# An antibody meets ribosomal protein bS20

The surface we are looking at spans two helices of bS20, a small ribosomal subunit protein from Planctomycetota. Lysines and arginines surround a few hydrophobic side chains, and one helix ends in an acidic turn. An antibody Fv covers this patch with its heavy chain (HC) and light chain (LC), each numbered sequentially.

Target: MPNSKSAEKRVRQNKKQNAVNNHRKRLIKEGTRQFMNAVLEGDVVKAELQLRSATAILDRVAGKRTIHPNTAARRKSLLARKLNALRSPTANVVVTKPGKSKAKASKTA

Starting design: VH: QVQLQQPGAELVKPGASVRLSCKASGYTSTSGYMYWVRQRPGQGLQSIGGISTKSGTANFNERFKTKATLTVDKSSSIAYLQLNSLTSEDSAVYYCTRREVIKNGIITEYWGQGTLVTVSA VL: DIQMTQTTSSLSASLGDRVTISCRASQDIIDFLNWYQQKPDGTVKLLIYYDDNLQSGVSSRFSGSGSGTDYSLTIKNLEQEDIATYFCQQAFLLPRTFGGGTKLEIK

Modelled complex:
């Protein structure tokens, strides 16, 4: 049982720091969600912009040591792989009304 | 009030093809993701693939790349799943689902009632 | 394709219990995991999206948690209507893939 003022101060500081860390982790989740929504829409330009934003949040939060730099690097790599998969051609041609659009190689998320 | 309408049943012979339809109505978003899932009797859910209604880009589970074709007709709001070279292992309920991103990144998802495909000699 | 594993295929519990259903991904899916409920009549419903977001109209007795490769669904104050099979699904890479399901029964 802590019986010193130093122990009591450490408890208060840990509680405050945990609240800040949780907020920063929530920012990461929100930025990642924005990127993934752009990918779901199939909007490569928007997805590239949102990847830059999510990457900036990851770098900033890692710089504050809320997450390990290796964790940030791994997540940035995973998000980049997701964007690259969206750019890669795969499978089926879109069926559209005649005279509206050209067939093109499809990209996947 | 988004609704996804699927035919109730299809009876087909081995080796044949079938095209399953999923008609969407009542949605409030112009973009979304149409996804197809099958469930064989007594088994779990098995993803087939999906198609973006905005870009028309499709993706497939590896097991279905040669079995399935996904298309969408934006003017009629109908998505199609074509299954080729049917065998008895393709007998299942086939669901379509539509996933939309609405304001503030919220996801809404709707499911059709499913089409029972029976492959029988 | 990303493999999703639910090691518990069947779970029996009593009314009022708290149960936890586990799900593991074959790689980091960075919290892009959904939970679905399939009632005995075949009806499928989204419960939780992107790890911990409760879908509109779903009881707050349901909650999701996890990170990286390990995720769980918790149901508190178990009710008769919760008899169903529960599936996790990753939504990080397409095509989305499901776990094998966990059937919940009330004894």
């Amino acid at each position: 049982m802590p019986n010193s003022k130093s122990a009591e101060k450490r408890v208060r500081q840990n509680k405050k720091q945990n609240a800040v860390n949780n907020h920063r982790k929530r920012l990461i989740k929100e930025g990642t969600r924005q990127f993934m929504n752009a990918v779901l829409e199939g909007d490569v330009v928007k997805a590239e912009l949102q990847l830059r934003s999510a990457t900036a949040i990851l770098d900033r939060v890692a710089g504050k040591r809320t997450i390990h730099p290796n964790t940030a690097a791994r997540r940035k790599s995973l998000l980049a792989r997701k964007l690259n998969a969206l750019r890669s051609p795969t499978a089926n041609v879109v069926v559209t009304k005649p005279g509206k659009s050209k067939a093109k190689a499809s990209k996947t998320a | 009030q988004v609704q996804l309408q699927q035919p109730g049943a299809e009876l087909v012979k081995p080796g044949a093809s079938v095209r399953l339809s999923c008609k969407a109505s009542g949605y409030t978003s112009t973009s979304g993701y149409m996804y197809w899932v099958r469930q064989r009797p007594g088994q779990g859910l098995q993803s087939i693939g999906g198609i973006s209604t905005k870009s028309g880009t499709a993706n497939f589970n590896e097991r279905f790349k040669t079995k399935a074709t996904l298309t969408v007709d934006k003017s009629s709001s109908i998505a199609y799943l074509q299954l080729n070279s049917l065998t008895s292992e393709d007998s299942a309920v086939y669901y379509c689902t539509r996933r939309e991103v609405i304001k503030n990144g919220i996801i809404t998802e709707y499911w059709g009632q499913g089409t029972l495909v029976t492959v029988s000699a | 394709d990303i493999q999703m594993t639910q090691t518990t295929s069947s779970l029996s519990a009593s009314l009022g219990d708290r149960v936890t259903i586990s799900c593991r991904a074959s790689q980091d899916i960075i919290d892009f995991l959904n939970w679905y409920q399939q009632k005995p009549d075949g009806t499928v419903k989204l419960l939780i999206y992107y790890d911990d977001n409760l879908q509109s109209g779903v009881s707050s007795r349901f909650s999701g948690s996890g990170s990286g490769t390990d995720y769980s669904l918790t149901i508190k104050n178990l009710e008769q209507e919760d008899i169903a099979t529960y599936f996790c699904q990753q939504a990080f890479l397409l095509p989305r893939t499901f776990g094998g399901g966990t059937k919940l029964e009330i004894k």

Every structure and every change in binding here is predicted, not measured. Each mutant is compared with the working design, the best one so far.

## 1. LC D31→G

We begin in CDR-L1, where LC D31 forms a salt bridge with target K29. With glycine there, the mutant is expected to bind about equally well. G31 makes no steady contact, but LC D51 and D52 also pair with K29, probably making this bridge dispensable. We keep the starting design.

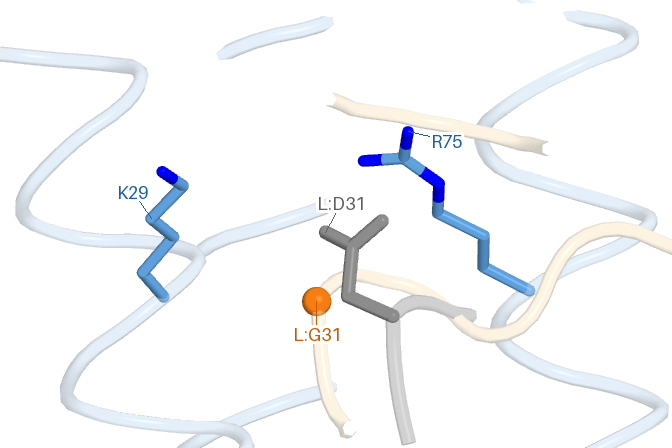
LC D31→G near target K29 and R75, with the old side chain gray, the new one orange and target residues blue. Only one of the repeated predictions is pictured each time, with dashes for its possible hydrogen bonds; a bond that most other predictions lack is treated as absent in the text.

## 2. LC D28→E

LC D28 pairs with target R74 and rests against L78. Lengthening it to glutamate leaves predicted binding about level. Both contacts survive, suggesting that either acid can reach. D28 stays.

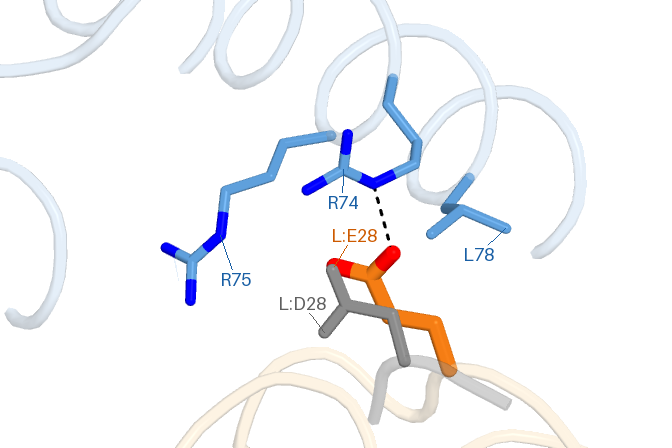
LC D28→E with target R74, R75 and L78.

## 3. HC S52→I and K54→R

Neither of these CDR-H2 residues has a steady target contact. The double mutant is expected to be a stronger binder, and becomes the working design.

I52 only grazes target V39 through G42, while R54 lies against E41 and G42 and forms a salt bridge with D43. As the antibody shifts, HC R99 gains a hydrogen bond to target N37, LC L94 reaches L40, and LC D31 loses its bridge. Arginine's broad charged tip plausibly suits the acidic turn, though this mutant cannot separate the substitutions.

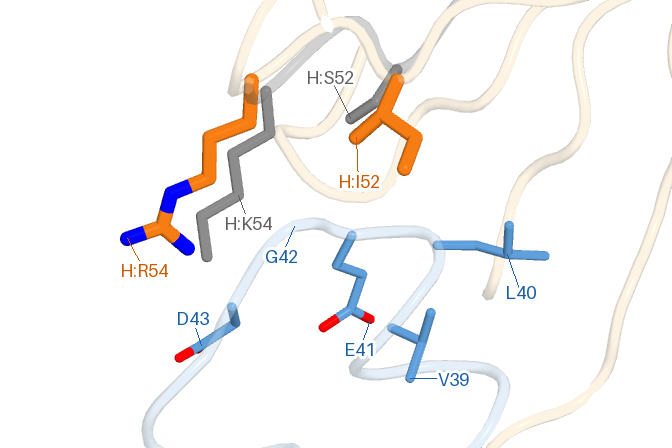
HC S52→I and K54→R beside target V39 through D43, with the old binder laid onto the new pose.

## 4. HC G56→L

HC G56, in the same loop, has no steady partner. Leucine brings no clear change in predicted binding. It meets target V94 and makes a backbone hydrogen bond with V93, but these contacts toward the target's tail apparently add little. We keep glycine.

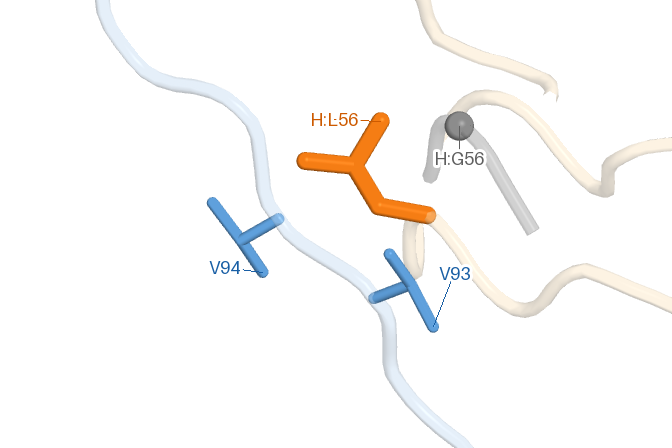
HC G56→L with target V93 and V94.

## 5. LC F32→H

LC F32 sits against target T32 and M36. The histidine mutant is expected to be a weaker binder, so F32 stays. Histidine touches the same residues, and contacts even appear elsewhere. Perhaps its smaller, more polar ring suits the methionine less well.

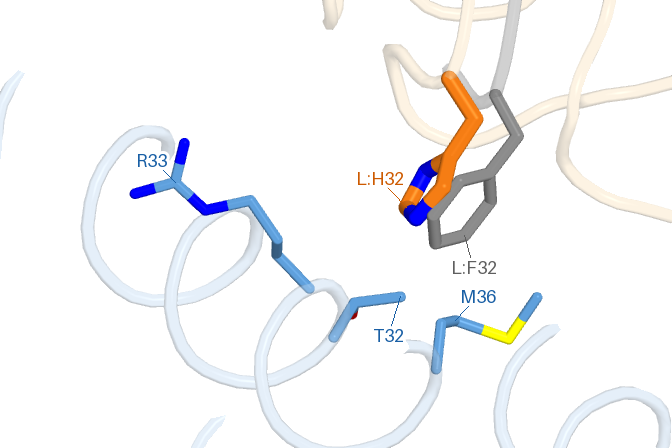
LC F32→H with target T32, R33 and M36.

## 6. LC D51→S

In CDR-L2, LC D51 forms a salt bridge with target K29. We expect a weaker binder with serine, and keep the aspartate. S51 hardly reaches K29, and although LC D31 regains its bridge, HC R54 loses its own to target D43. The charge at 51 may help position the whole antibody.

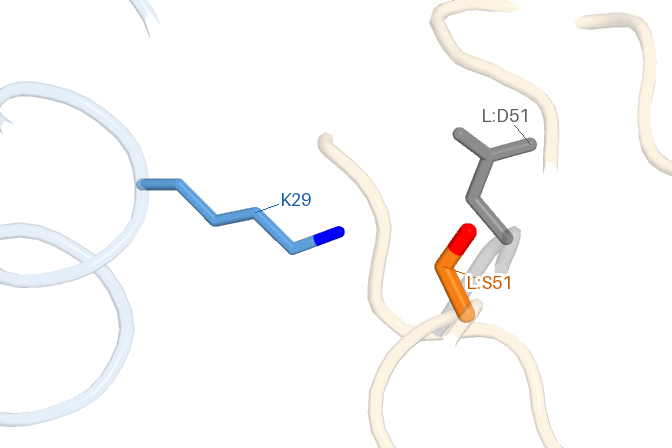
LC D51→S with target K29.

## 7. HC R54→H

HC R54 contacts target E41, G42 and D43. Histidine is expected to make a weaker binder. It retains only E41, and HC Y33 slips off target L40. Shorter and mostly neutral, histidine probably cannot replace the bridge to D43. Arginine stays.

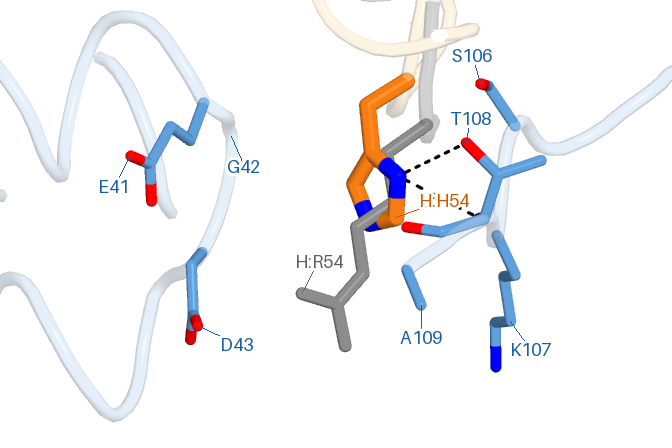
HC R54→H with target E41, G42, D43 and S106 through A109.

## 8. HC T57→K and R99→F

HC T57 brushes target V93, while HC R99, in CDR-H3, hydrogen-bonds to N37 and leans on L40. Together, the substitutions are expected to leave binding much the same. K57 hydrogen-bonds to the backbone of target A85, L86 and S88, while F99 keeps L40 but gives up N37. Gains and losses may cancel, and we adopt neither.

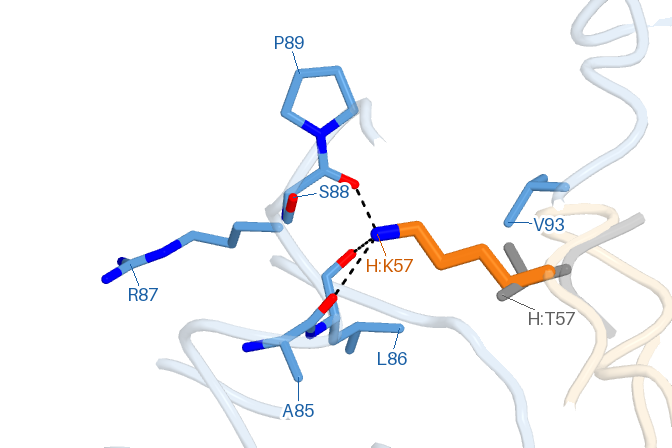
HC T57→K near target A85 through P89 and V93, with the old binder laid onto the new pose.

## 9. LC D28→W and D52→Y

LC D28 and D52 form salt bridges with target R74 and K29, respectively. This mutant is expected to be a far weaker binder, and we drop it. It has no reliable pose to inspect. Trading two acids for bulky aromatics likely suits this basic surface poorly, but we cannot apportion the blame.

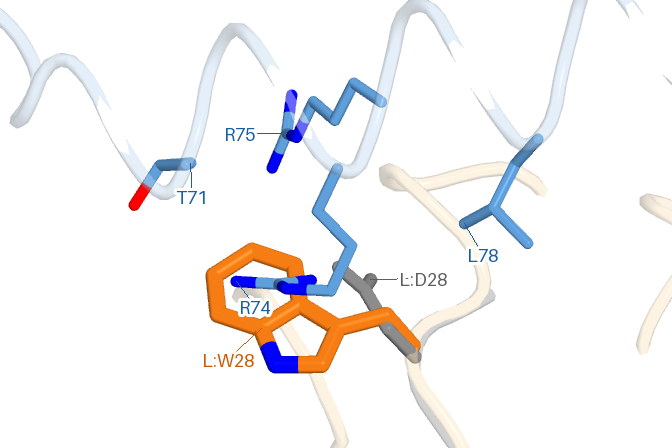
LC D28→W near target R74, R75 and L78, with the mutant laid onto the earlier design's pose.

## 10. HC A58→I and LC D51→A

HC A58 skims target V95 and T96, and LC D51 pairs with K29. The expected result is a weaker binder, so both originals stay. I58 settles against target V93, while A51 has no steady contact. Losing the bridge would fit the serine result, though isoleucine may contribute too.

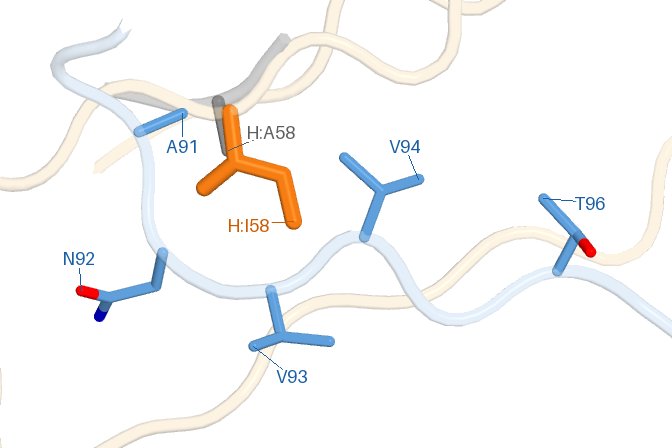
HC A58→I with target A91 through V94 and T96.

## 11. HC I52→Y

HC I52 lightly touches target V39 through G42. With tyrosine, predicted binding hardly moves. The ring meets L40 and CDR-H3 gains contacts, but HC R99 loses target N37, and LC F92 and L94 lose M36 and L40. This looks like an even trade, and I52 stays.

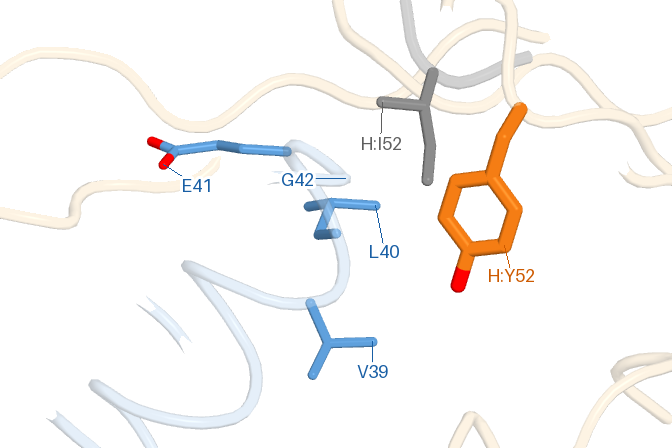
HC I52→Y with target V39 through G42.

## 12. HC Y33→M

In CDR-H1, HC Y33 rests on target L40. Methionine is expected to give a weaker binder. It scarcely touches L40, and the antibody's polar links to D43 and N37 disappear. A rigid ring probably supports this region better than a flexible chain, so we retain Y33.

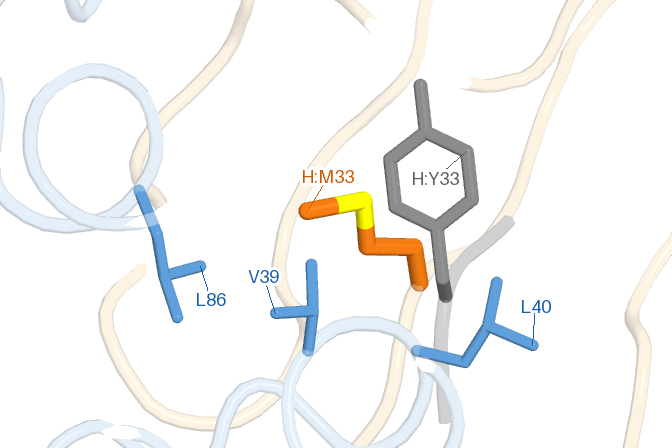
HC Y33→M near target V39, L40 and L86, with the old binder laid onto the new pose.

## 13. LC D28→G

Now the bridge from LC D28 to target R74 is tested with glycine. A far weaker binder is expected, and no dependable pose emerges. Since glutamate is tolerated, the missing charge is a likely cause, although glycine may also loosen the loop. We keep D28.

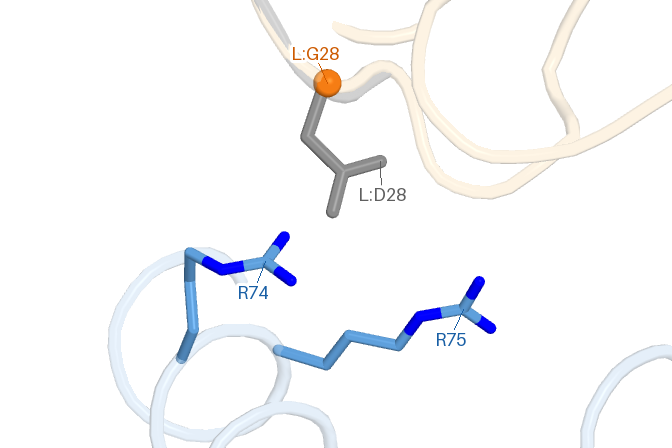
LC D28→G near target R74 and R75, with the mutant laid onto the earlier design's pose.

## 14. HC N104→W

HC N104, in CDR-H3, makes only glancing contact with target R33 and Q34. The tryptophan mutant is expected to be a weaker binder and is set aside. W104 finds no steady partner, and the contacts leave the loss unexplained.

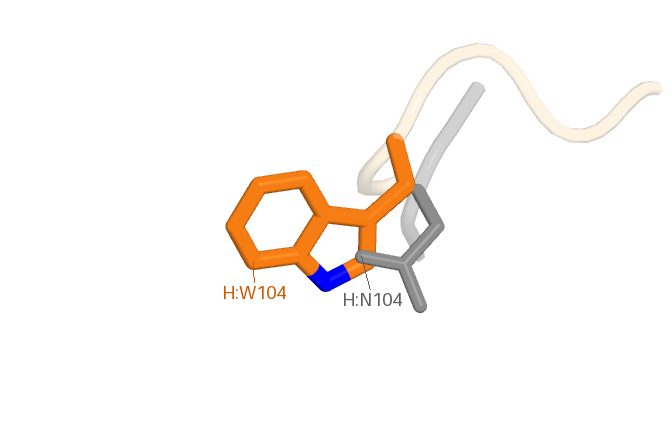
HC N104→W, with no target residue close enough to be drawn.

## 15. LC Y50→R

LC Y50 lies against target R33. With arginine, we expect a far weaker binder, so tyrosine stays. The mutant cannot be placed with confidence. Presumably, replacing a ring that suits R33 with a positive charge brings repulsion from R33 and nearby K29.

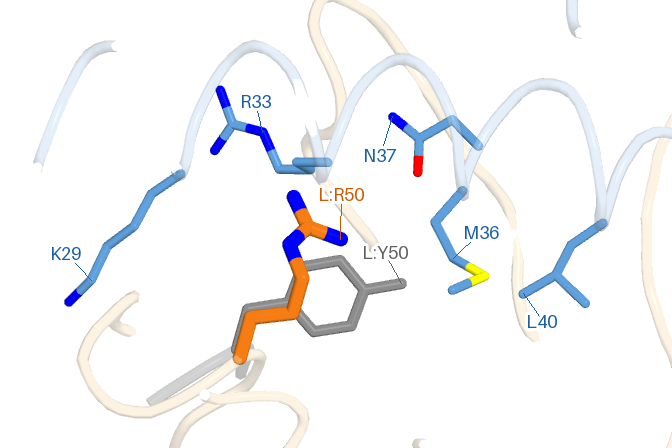
LC Y50→R near target K29, R33, M36, N37 and L40, with the mutant laid onto the earlier design's pose.

## 16. LC L93→D

In CDR-L3, LC L93 just brushes target K82. Aspartate is expected to make a stronger binder, and we carry it forward. D93 forms a salt bridge with K82, and neighboring LC F92 gains packing against that lysine. Complementary charge likely turns a marginal contact into a useful one.

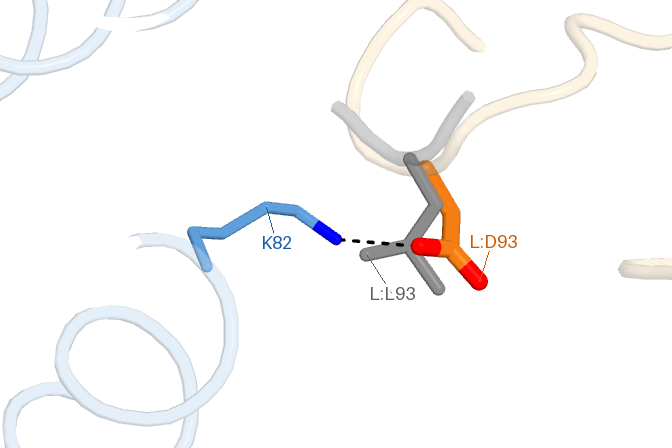
LC L93→D with target K82.

## 17. LC I30→M

LC I30 nestles against target R75 and L78. The methionine mutant is expected to be a stronger binder and becomes the working design. M30 keeps R75 and trades L78 for T32 and L79, while HC S31 picks up target E41. The longer, unbranched side chain probably fits better between the helices.

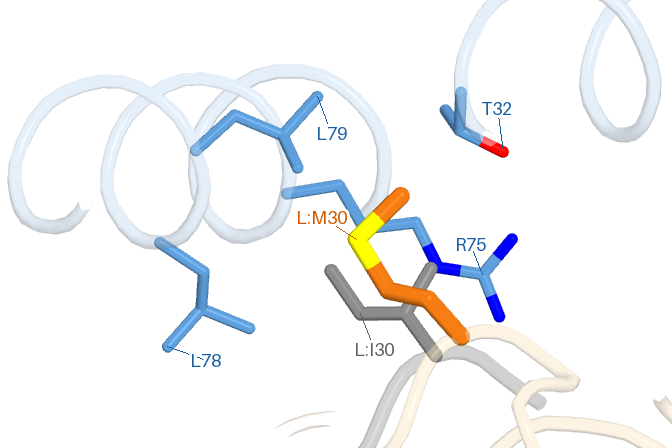
LC I30→M with target T32, R75, L78 and L79.

## What this target wants

The best design carries HC S52→I and K54→R with LC L93→D and I30→M. It is expected to be a far stronger binder than the start, with moderate confidence in its modelled interface.

Final design: VH: QVQLQQPGAELVKPGASVRLSCKASGYTSTSGYMYWVRQRPGQGLQSIGGIITRSGTANFNERFKTKATLTVDKSSSIAYLQLNSLTSEDSAVYYCTRREVIKNGIITEYWGQGTLVTVSA VL: DIQMTQTTSSLSASLGDRVTISCRASQDIMDFLNWYQQKPDGTVKLLIYYDDNLQSGVSSRFSGSGSGTDYSLTIKNLEQEDIATYFCQQAFDLPRTFGGGTKLEIK

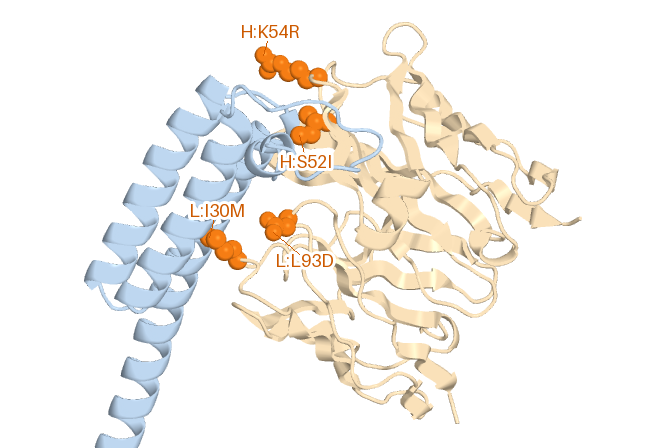
The whole final complex, with the target pale blue, the binder pale orange and side chains that differ from the start as orange spheres.

The predictions favor matching charges on both chains. LC positions 28, 51 and 93 want acids facing target R74, K29 and K82, respectively, while HC 54 wants arginine facing D43. Between these, they favor aromatic rings at LC 32, LC 50 and HC 33, against target M36, R33 and L40, and methionine at LC 30, spanning the helices.

They argue against removing the acid at LC 28 or 51, placing a positive charge at LC 50, or putting tryptophan at HC 104. Extra contacts toward the target's tail bring no clear predicted benefit.